User: A tryptophan sits among the phenylalanines and leucines of a mostly hydrophobic site on the SpoIIAA-like protein from Boseongicola. What should a two-helix minibinder put against it?

Target: MFTLDCDAGGFVRLNIGGKIDEAEMKAGLEEFLKIVQAADKTDFLYTIKDFEFPALQAIAVEFGYLPRLFASLPKIGKVAVVADQVWLRKAADIEGMLIPGLTIETFPPDAEDDAKAWLTGTA

Starting binder: QPSKEELMEALARRNLEALIAVIEYYKENKEEEEEEEEAEEELMLIVIAMKIAALKEFKRAMQ

Predicted structure:
């Protein structure tokens, strides 16, 4: 699952979970880019539950999108990651530390309200 | 003299080829149930590192 919902609170929710296939990755990334392109800055709430290793073709799709994703980095604001798996939170922390201009904070699965507060309260 | 766009596309193509090679190596060397789960986490960390490296290359190419 890779779906996006715009929240009335001014951030976009990304719902990620299960095994992402090639078609889901492409559709999710196209919608992500559409939403990011439509605004000057967009904040995101990633909710990751029951994530499984993606189809290899889905990973390849993501790599094909990297130039467009790179071009969109200046329009990405705060990214809160609510994930049920510890290794995913570690991976998100690494990305936030190593990708300049990207602000990521991670939260355990029972702390979604804290994640929302961080997105709206610490700006 | 390639344009910045042509350089970005060439780097993206090279990065995709490297990813495919890493995935094929993983498929050839990991099939056991317990090792597969650990290997999947390690592979995902490698993929993340390759993604970060690609983004840094794109940043340098645009300078």
């Amino acid at each position: 699952m890779f779906t996006l919902d715009c929240d009335a609170g001014g951030f976009v929710r990304l719902n990620i979970g299960g095994k992402i296939d090639e078609a889901e990755m492409k559709a999710g990334l196209e919608e992500f880019l559409k939403i990011v392109q439509a605004a000057d800055k967009t904040d995101f709430l990633y909710t990751i539950k029951d994530f499984e290793f993606p189809a290899l073709q889905a990973i390849a799709v993501e790599f094909g999108y990297l130039p467009r994703l790179f071009a969109s980095l200046p329009k990405i604001g705060k990214v809160a990651v609510v994930a049920d798996q510890v290794w995913l939170r570690k991976a998100a922390d690494i990305e936030g530390m190593l990708i300049p201009g990207l602000t990521i904070e991670t939260f355990p699965p029972d702390a979604e309200d804290d994640a929302k507060a961080w997105l709206t309260g610490t700006a | 003299q390639p344009s910045k766009e042509e350089l970005m596309e060439a780097l993206a193509r090279r990065n995709l080829e490297a990813l495919i090679a890493v995935i094929e190596y993983y498929k050839e060397n990991k099939e056991e149930e317990e090792e597969e789960e650990e290997a999947e986490e390690e592979l995902m960390l490698i993929v993340i590192a390759m993604k970060i490296a690609a983004l840094k290359e794109f940043k340098r190419a645009m300078q």

Reply: At the start, the binder's first helix lies along the target from Leu56 to Phe70. Its second helix covers target Phe53, Phe63, Phe70 and that tryptophan, Trp87, while binder Lys51 forms salt bridges with target Glu62 and Glu95. All structures here are modelled, and the effects on binding are predicted from them, not measured. Each variant is compared with the template, the best design so far.

User: What does Glu41Asn/Ala54Gly do in the second helix?

Reply: It ranks worse than the starting template. Binder Glu41 rests on target Trp87 and binder Ala54 grazes target Leu66, but the variant has no reliable placement. Asparagine and glycine both favor helices less than the residues they replace, which may be the cost.

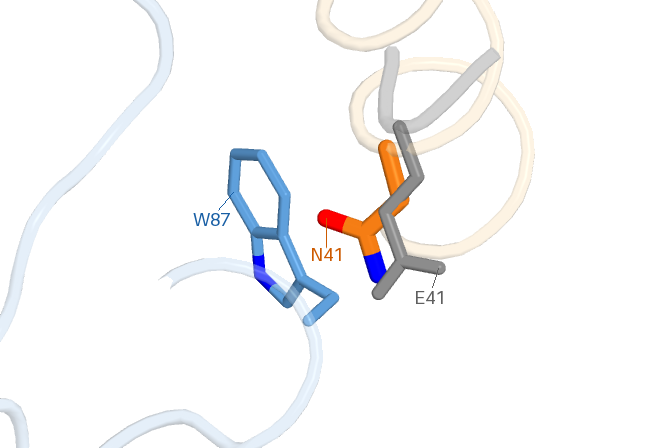
Glu41Asn beside target Trp87, with the old side chain in gray, the new one in orange and the target in blue. Here and below, any dashes link polar atoms that lie close in one sampled model; a bond that most other predictions lack is treated as absent in the text.

User: And Leu19Phe, in the first helix?

Reply: By the model, this variant is less likely to bind. Binder Leu19 fits against target Ile59 and Phe63, and with phenylalanine there the pose becomes uncertain. Both residues are hydrophobic, so the ring's size or shape is the likelier problem.

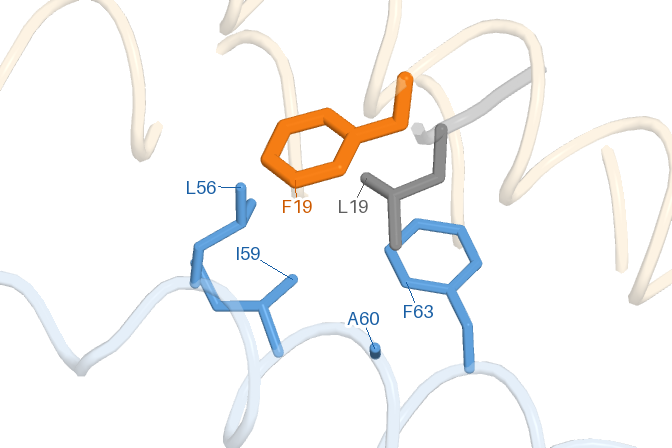
Leu19Phe with target Leu56, Ile59, Ala60 and Phe63.

User: How does Met8Lys/Met62Leu fare, near the two ends of the chain?

Reply: It ranks worse. Both binder methionines touch target Phe70, and Met8 also meets target Pro67. The variant cannot be placed with confidence. A charge beside that nonpolar patch may be unwelcome, though the shorter leucine could also contribute.

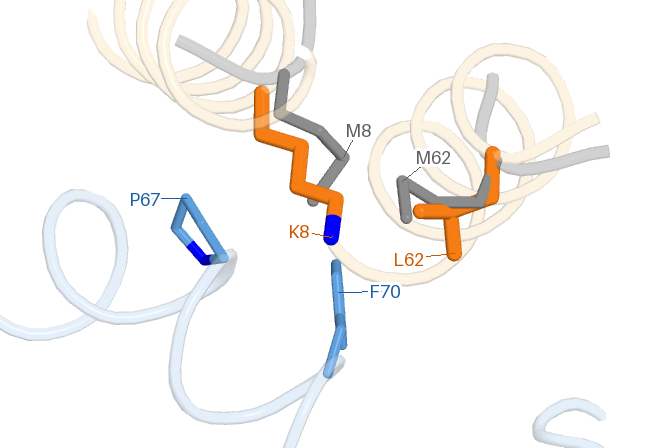
Met8Lys/Met62Leu near target Pro67 and Phe70.

User: What about Leu55Asp, in the second helix?

Reply: Binding is less likely, according to the model. Binder Leu55 lies against target Phe70 and Ile99, and no dependable pose emerges with aspartate. Burying a carboxylate between those greasy side chains would probably strip away its water without supplying a partner.

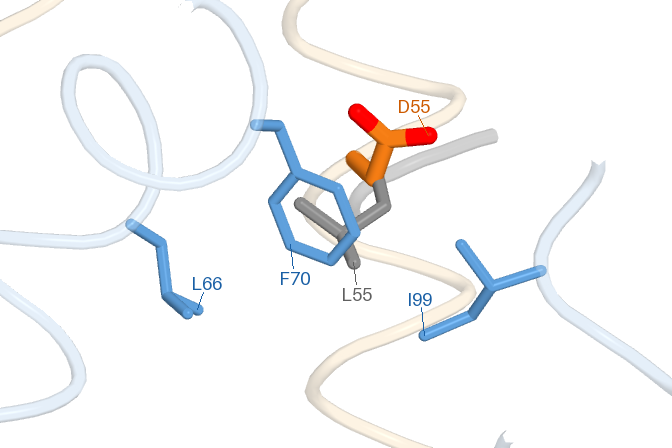
Leu55Asp with target Leu66, Phe70 and Ile99.

User: How does Ile48Tyr/Lys59Met do, in the same helix?

Reply: The pair ranks worse. In the template, binder Ile48 rests against target Glu95, and binder Lys59 lies along target Phe70 and Pro100. The variant's position on the target is unclear. Tyrosine may be too bulky for its spot, though the loss of lysine's charge could also matter.

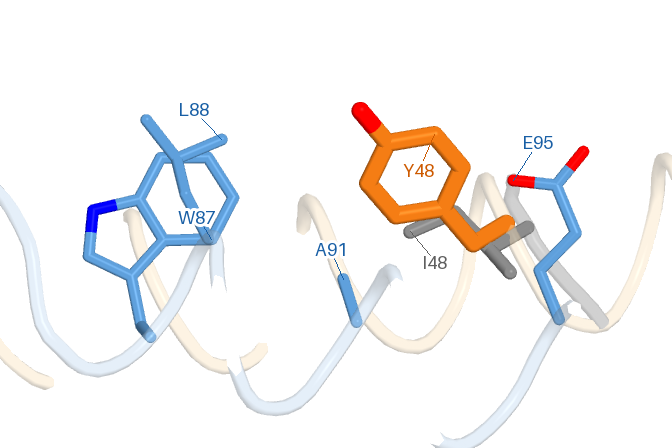
Ile48Tyr with target Trp87, Leu88, Ala91 and Glu95.

User: And Leu55Phe?

Reply: That ranks better and becomes the template. The ring keeps leucine's partners, target Phe70 and Ile99, and adds Leu73 and Pro100, suggesting that it fills a hydrophobic hollow more completely. Other contacts shift too: binder Ala54 gains target Phe70, for example, while binder Ile52 loses target Glu95 and Ile99.

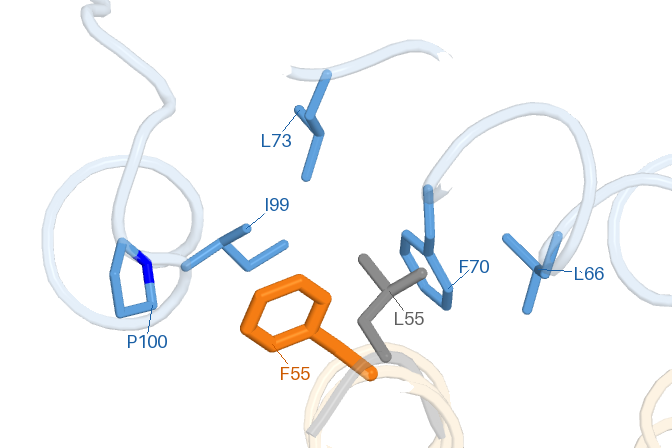
Leu55Phe with target Leu66, Phe70, Leu73, Ile99 and Pro100.

User: What happens with Val47Leu/Ala54Thr, both in the second helix?

Reply: The model finds it far more likely to bind, and both edits join the template. Where binder Val47 touches only target Phe63, leucine also reaches Phe53 and Ile59. Binder position 54 moves from target Phe70 to Leu66, and in the first helix Leu16 gains target Ile59 and Phe63. Leucine's longer reach is a plausible cause, but its effect cannot be separated from threonine's.

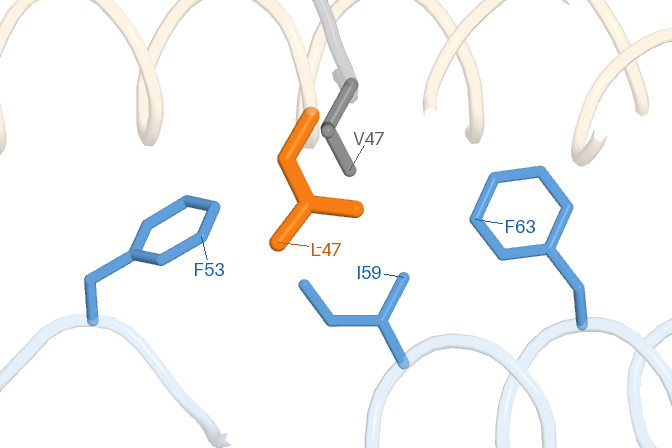
Val47Leu among target Phe53, Ile59 and Phe63.

User: How does Leu43Phe compare, one helical turn away?

Reply: It ranks far worse. Binder Leu43 leans on target Phe53, whereas the variant finds no convincing pose. A rigid ring may crowd the place where binder Met44 and Leu47 already meet the same target residue.

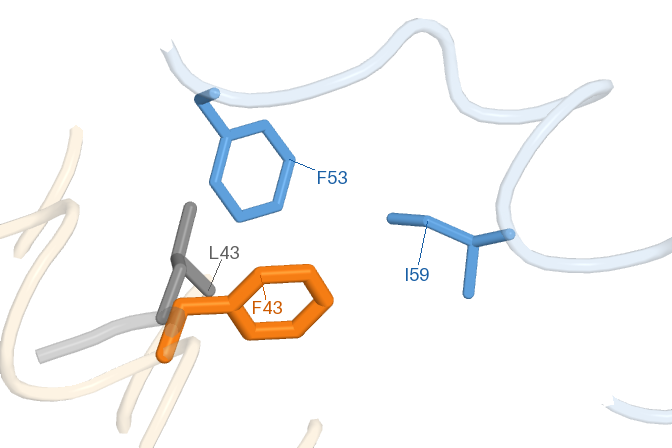
Leu43Phe beside target Phe53 and Ile59.

User: What about Leu16Gln/Glu40Gln, one edit in each helix?

Reply: This pair is far less likely to bind, by the model. Binder Leu16 covers target Ile59, Ala60 and Phe63, and binder Glu40 touches target Phe53. The variant's placement is unresolved. I suspect the polar amide on leucine's nonpolar patch, although neither edit appears alone.

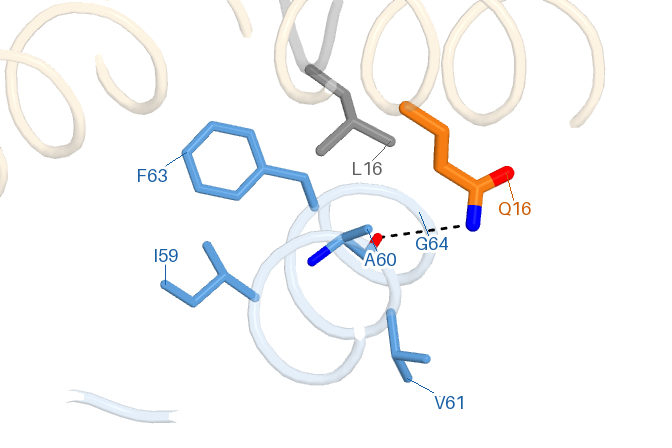
Leu16Gln with target Ile59, Ala60 and Phe63.

User: And Ala12Val/Met44Leu?

Reply: It ranks far worse. Binder Ala12 only brushes target Phe63, while valine meets both Phe63 and Pro67. Binder Leu44 keeps methionine's partners, target Phe51, Phe53 and Trp87. There are losses elsewhere, including binder Leu47 from target Ile59 and binder Phe55 from target Leu66, but the contacts do not readily explain so large a drop.

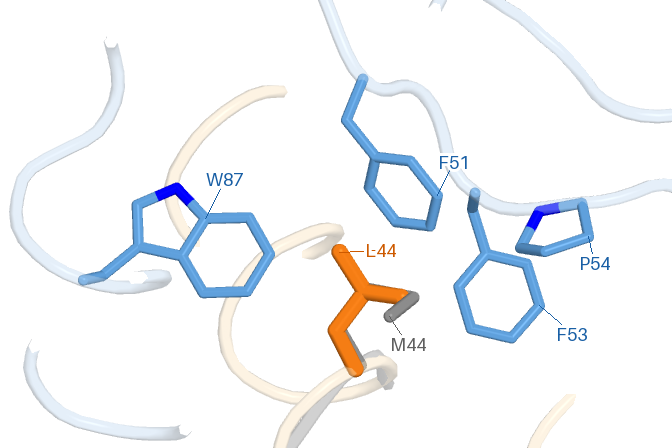
Met44Leu with target Phe51, Phe53 and Trp87.

User: What does Leu16Gln/Phe58Thr do?

Reply: Predicted binding becomes far less likely. Binder Leu16 sits on the patch around target Phe63, and binder Phe58 spans target Leu66, Pro67 and Phe70. With both made polar, no trustworthy pose remains, probably because hydrophobic cover is lost. Both variants carrying Leu16Gln fare badly, which points to that edit without isolating it.

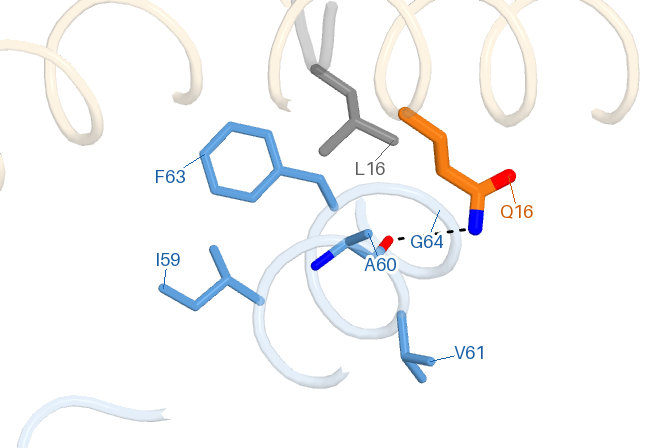
Leu16Gln facing target Ile59, Ala60, Phe63 and Gly64.

User: How about Ala12Glu/Leu47His?

Reply: The variant ranks far worse, and its pose is uncertain. Binder Ala12 makes little contact, but Leu47 nestles among target Phe53, Ile59 and Phe63. Histidine's polar ring probably suits that cluster poorly, and the new glutamate may add a penalty.

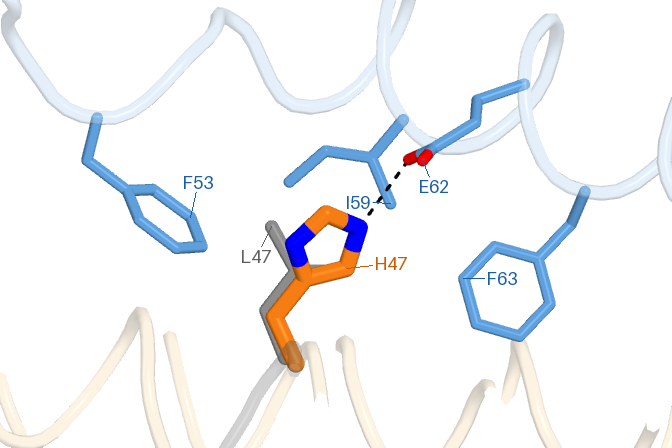
Leu47His with target Phe53, Ile59, Glu62 and Phe63.

User: What comes of Lys59Arg, late in the second helix?

Reply: It ranks about the same, so the template keeps lysine. Arginine retains the contact with target Phe70 and adds Pro100. Both side chains are long and positive, and the extra contact seems to count for little.

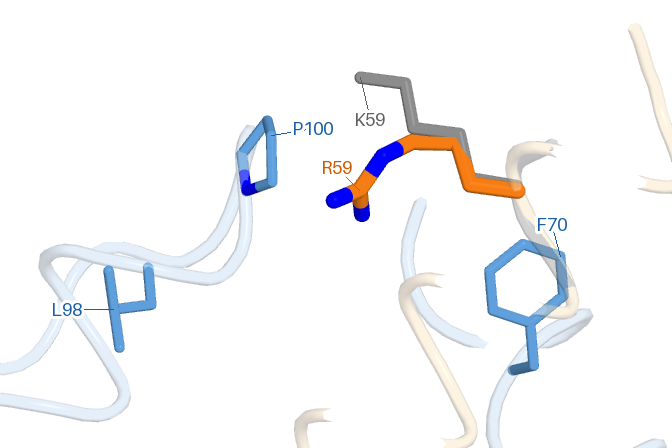
Lys59Arg near target Phe70, Leu98 and Pro100.

User: And Glu41Met/Leu43Glu?

Reply: By the model, it is far less likely to bind. In the template, binder Glu41 meets target Trp87 and binder Leu43 meets target Phe53. The variant gives no reliable contacts to compare. Replacing leucine with a charge against an aromatic ring is a plausible cause, though methionine's part is unknown.

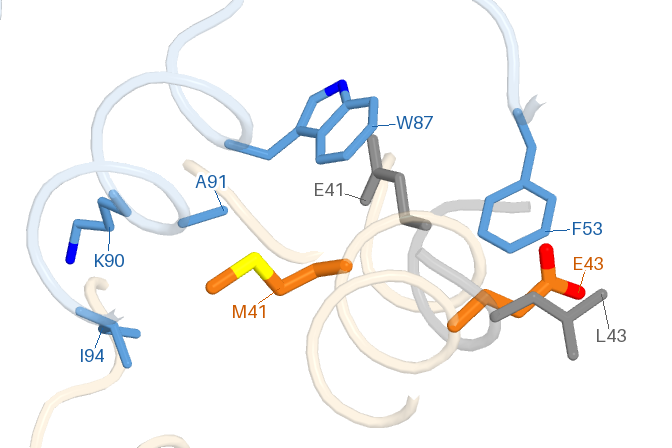
Glu41Met/Leu43Glu with target Phe53 and Trp87.

User: What does Met8Ser do by itself?

Reply: It ranks far worse. Binder Met8 reaches from the first helix to target Pro67 and Phe70, and with serine the binder has no settled position. Together with the earlier lysine variant, this suggests a need for nonpolar bulk here.

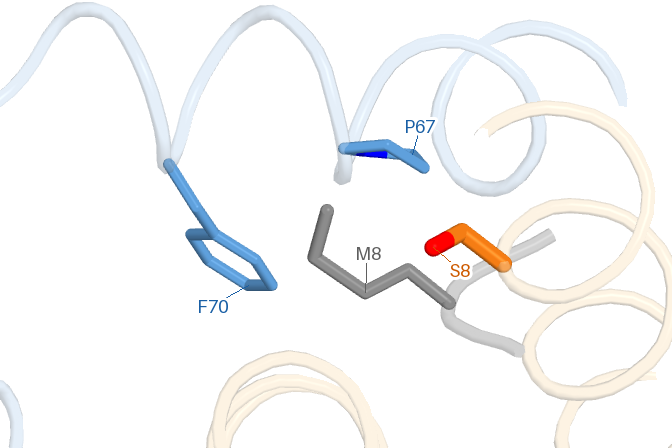
Met8Ser beside target Pro67 and Phe70.

User: How does Lys51Arg/Phe55Tyr fare?

Reply: The model makes it far less likely to bind. Binder Arg51 keeps the salt bridge to target Glu62 and adds one to Glu95, but gives up lysine's contact with target Phe63. Binder Tyr55 holds target Phe70, Leu73 and Ile99 and gains Pro100, while losing Leu66 and Leu69. The hydroxyl may disturb the hydrophobic hollow, or arginine may fit poorly. Either way, the added salt bridge does not compensate.

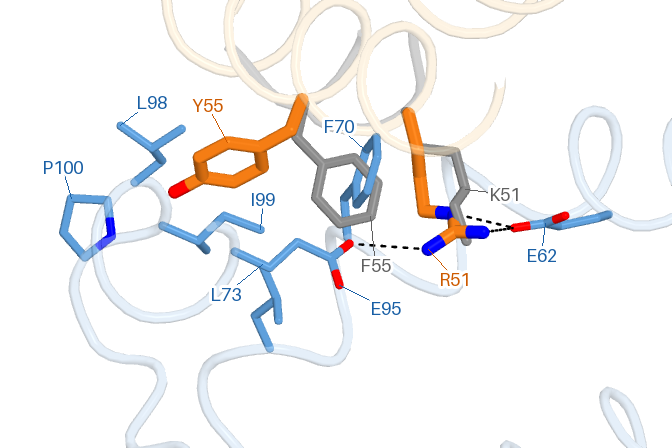
Lys51Arg/Phe55Tyr with target Glu62, Phe70, Leu73, Glu95 and Ile99.

User: What about Ile48Val?

Reply: The ranking is essentially unchanged, and the template stays. Either side chain rests against target Glu95 from the middle of the second helix, so isoleucine's extra carbon appears dispensable.

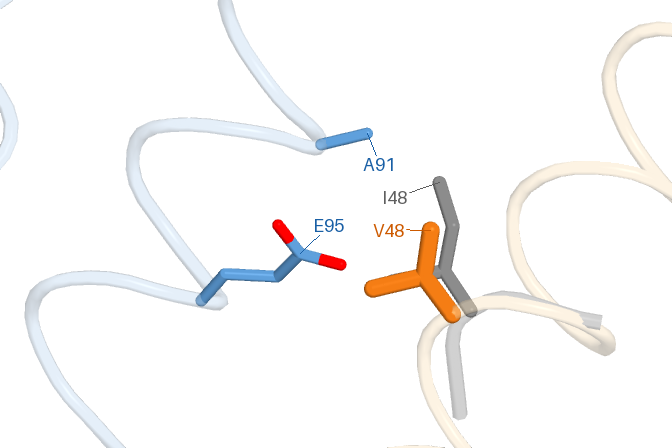
Ile48Val beside target Ala91 and Glu95.

User: And Glu36Lys/Ile52Ala?

Reply: This variant ranks better, and both edits are carried forward. Binder position 36 has no stable contact with the target before or after. Binder Ile52 touches target Glu95 and Leu98, while alanine keeps only Leu98. The contacts leave the gain unexplained. Alanine might ease crowding or favor the helix, and lysine might reduce repulsion in a glutamate-rich stretch of the binder.

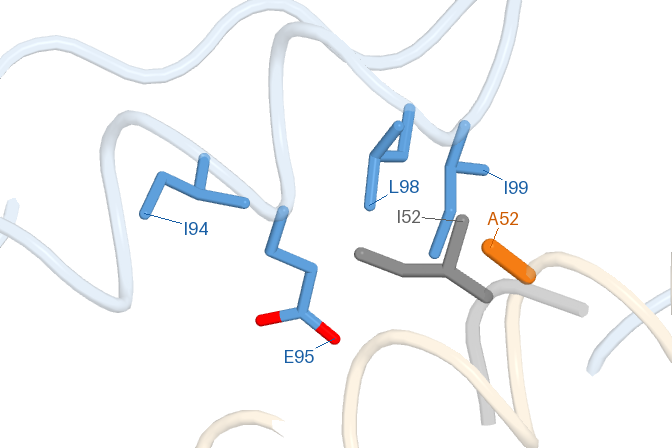
Ile52Ala with target Ile94, Glu95, Leu98 and Ile99.

User: What does Phe58Met/Lys59Arg do?

Reply: It is about as likely to bind, by the model, so the template stands. Binder Met58 covers target Leu66, Pro67 and Phe70 as phenylalanine does, and binder Arg59 stays on target Phe70. Position 58 seems to need hydrophobic bulk more than an aromatic ring.

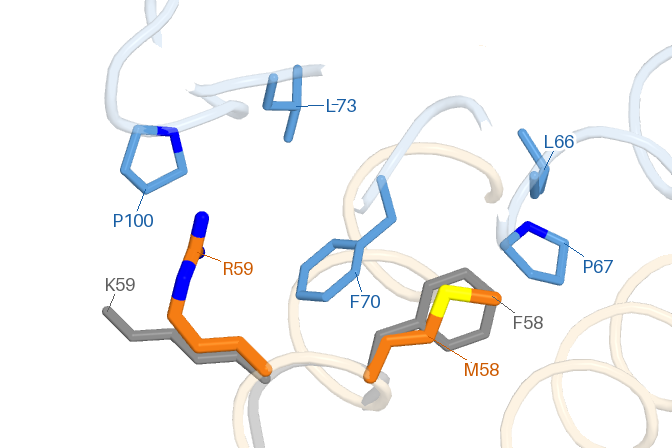
Phe58Met/Lys59Arg with target Leu66, Pro67 and Phe70.

User: Which design is best overall?

Reply: The one carrying Glu36Lys/Val47Leu/Ile52Ala/Ala54Thr/Leu55Phe. It ranks far better than the start, and its interface is predicted with confidence.

Final binder: QPSKEELMEALARRNLEALIAVIEYYKENKEEEEEKEEAEEELMLILIAMKAATFKEFKRAMQ

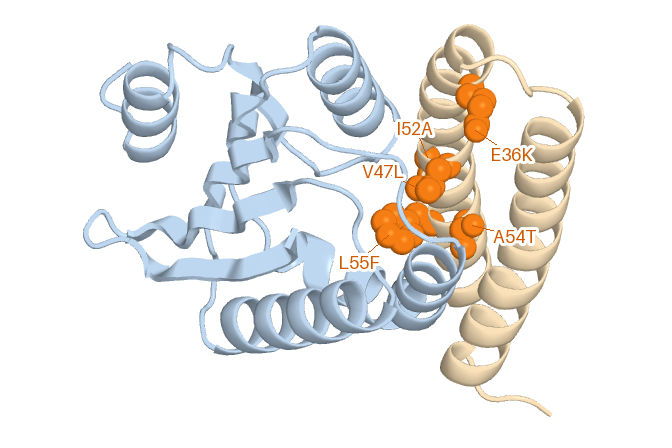
The final complex, with the target in pale blue, the binder in pale orange and side chains that differ from the start as orange spheres.

User: So what does this target want from a binder?

Reply: The predictions favor a closely fitted hydrophobic face. Binder Phe55 sits among target Leu66, Leu69, Phe70, Leu73 and Ile99, while binder Leu43, Met44 and Leu47 gather around target Phe53. From the first helix, Leu16 and Leu19 cover target Phe63, and Met8 reaches target Pro67. Binder Lys51 supplies the positive charge for target Glu62 and Glu95.

There is some latitude in the binder: phenylalanine or methionine at 58, isoleucine or valine at 48, and lysine or arginine at 59. Alanine at 52 and threonine at 54 belong to favored pairs of edits. The predictions argue against polar or charged residues on the hydrophobic face, most directly at 8 and 55, and against phenylalanine in place of leucine at 19 or 43.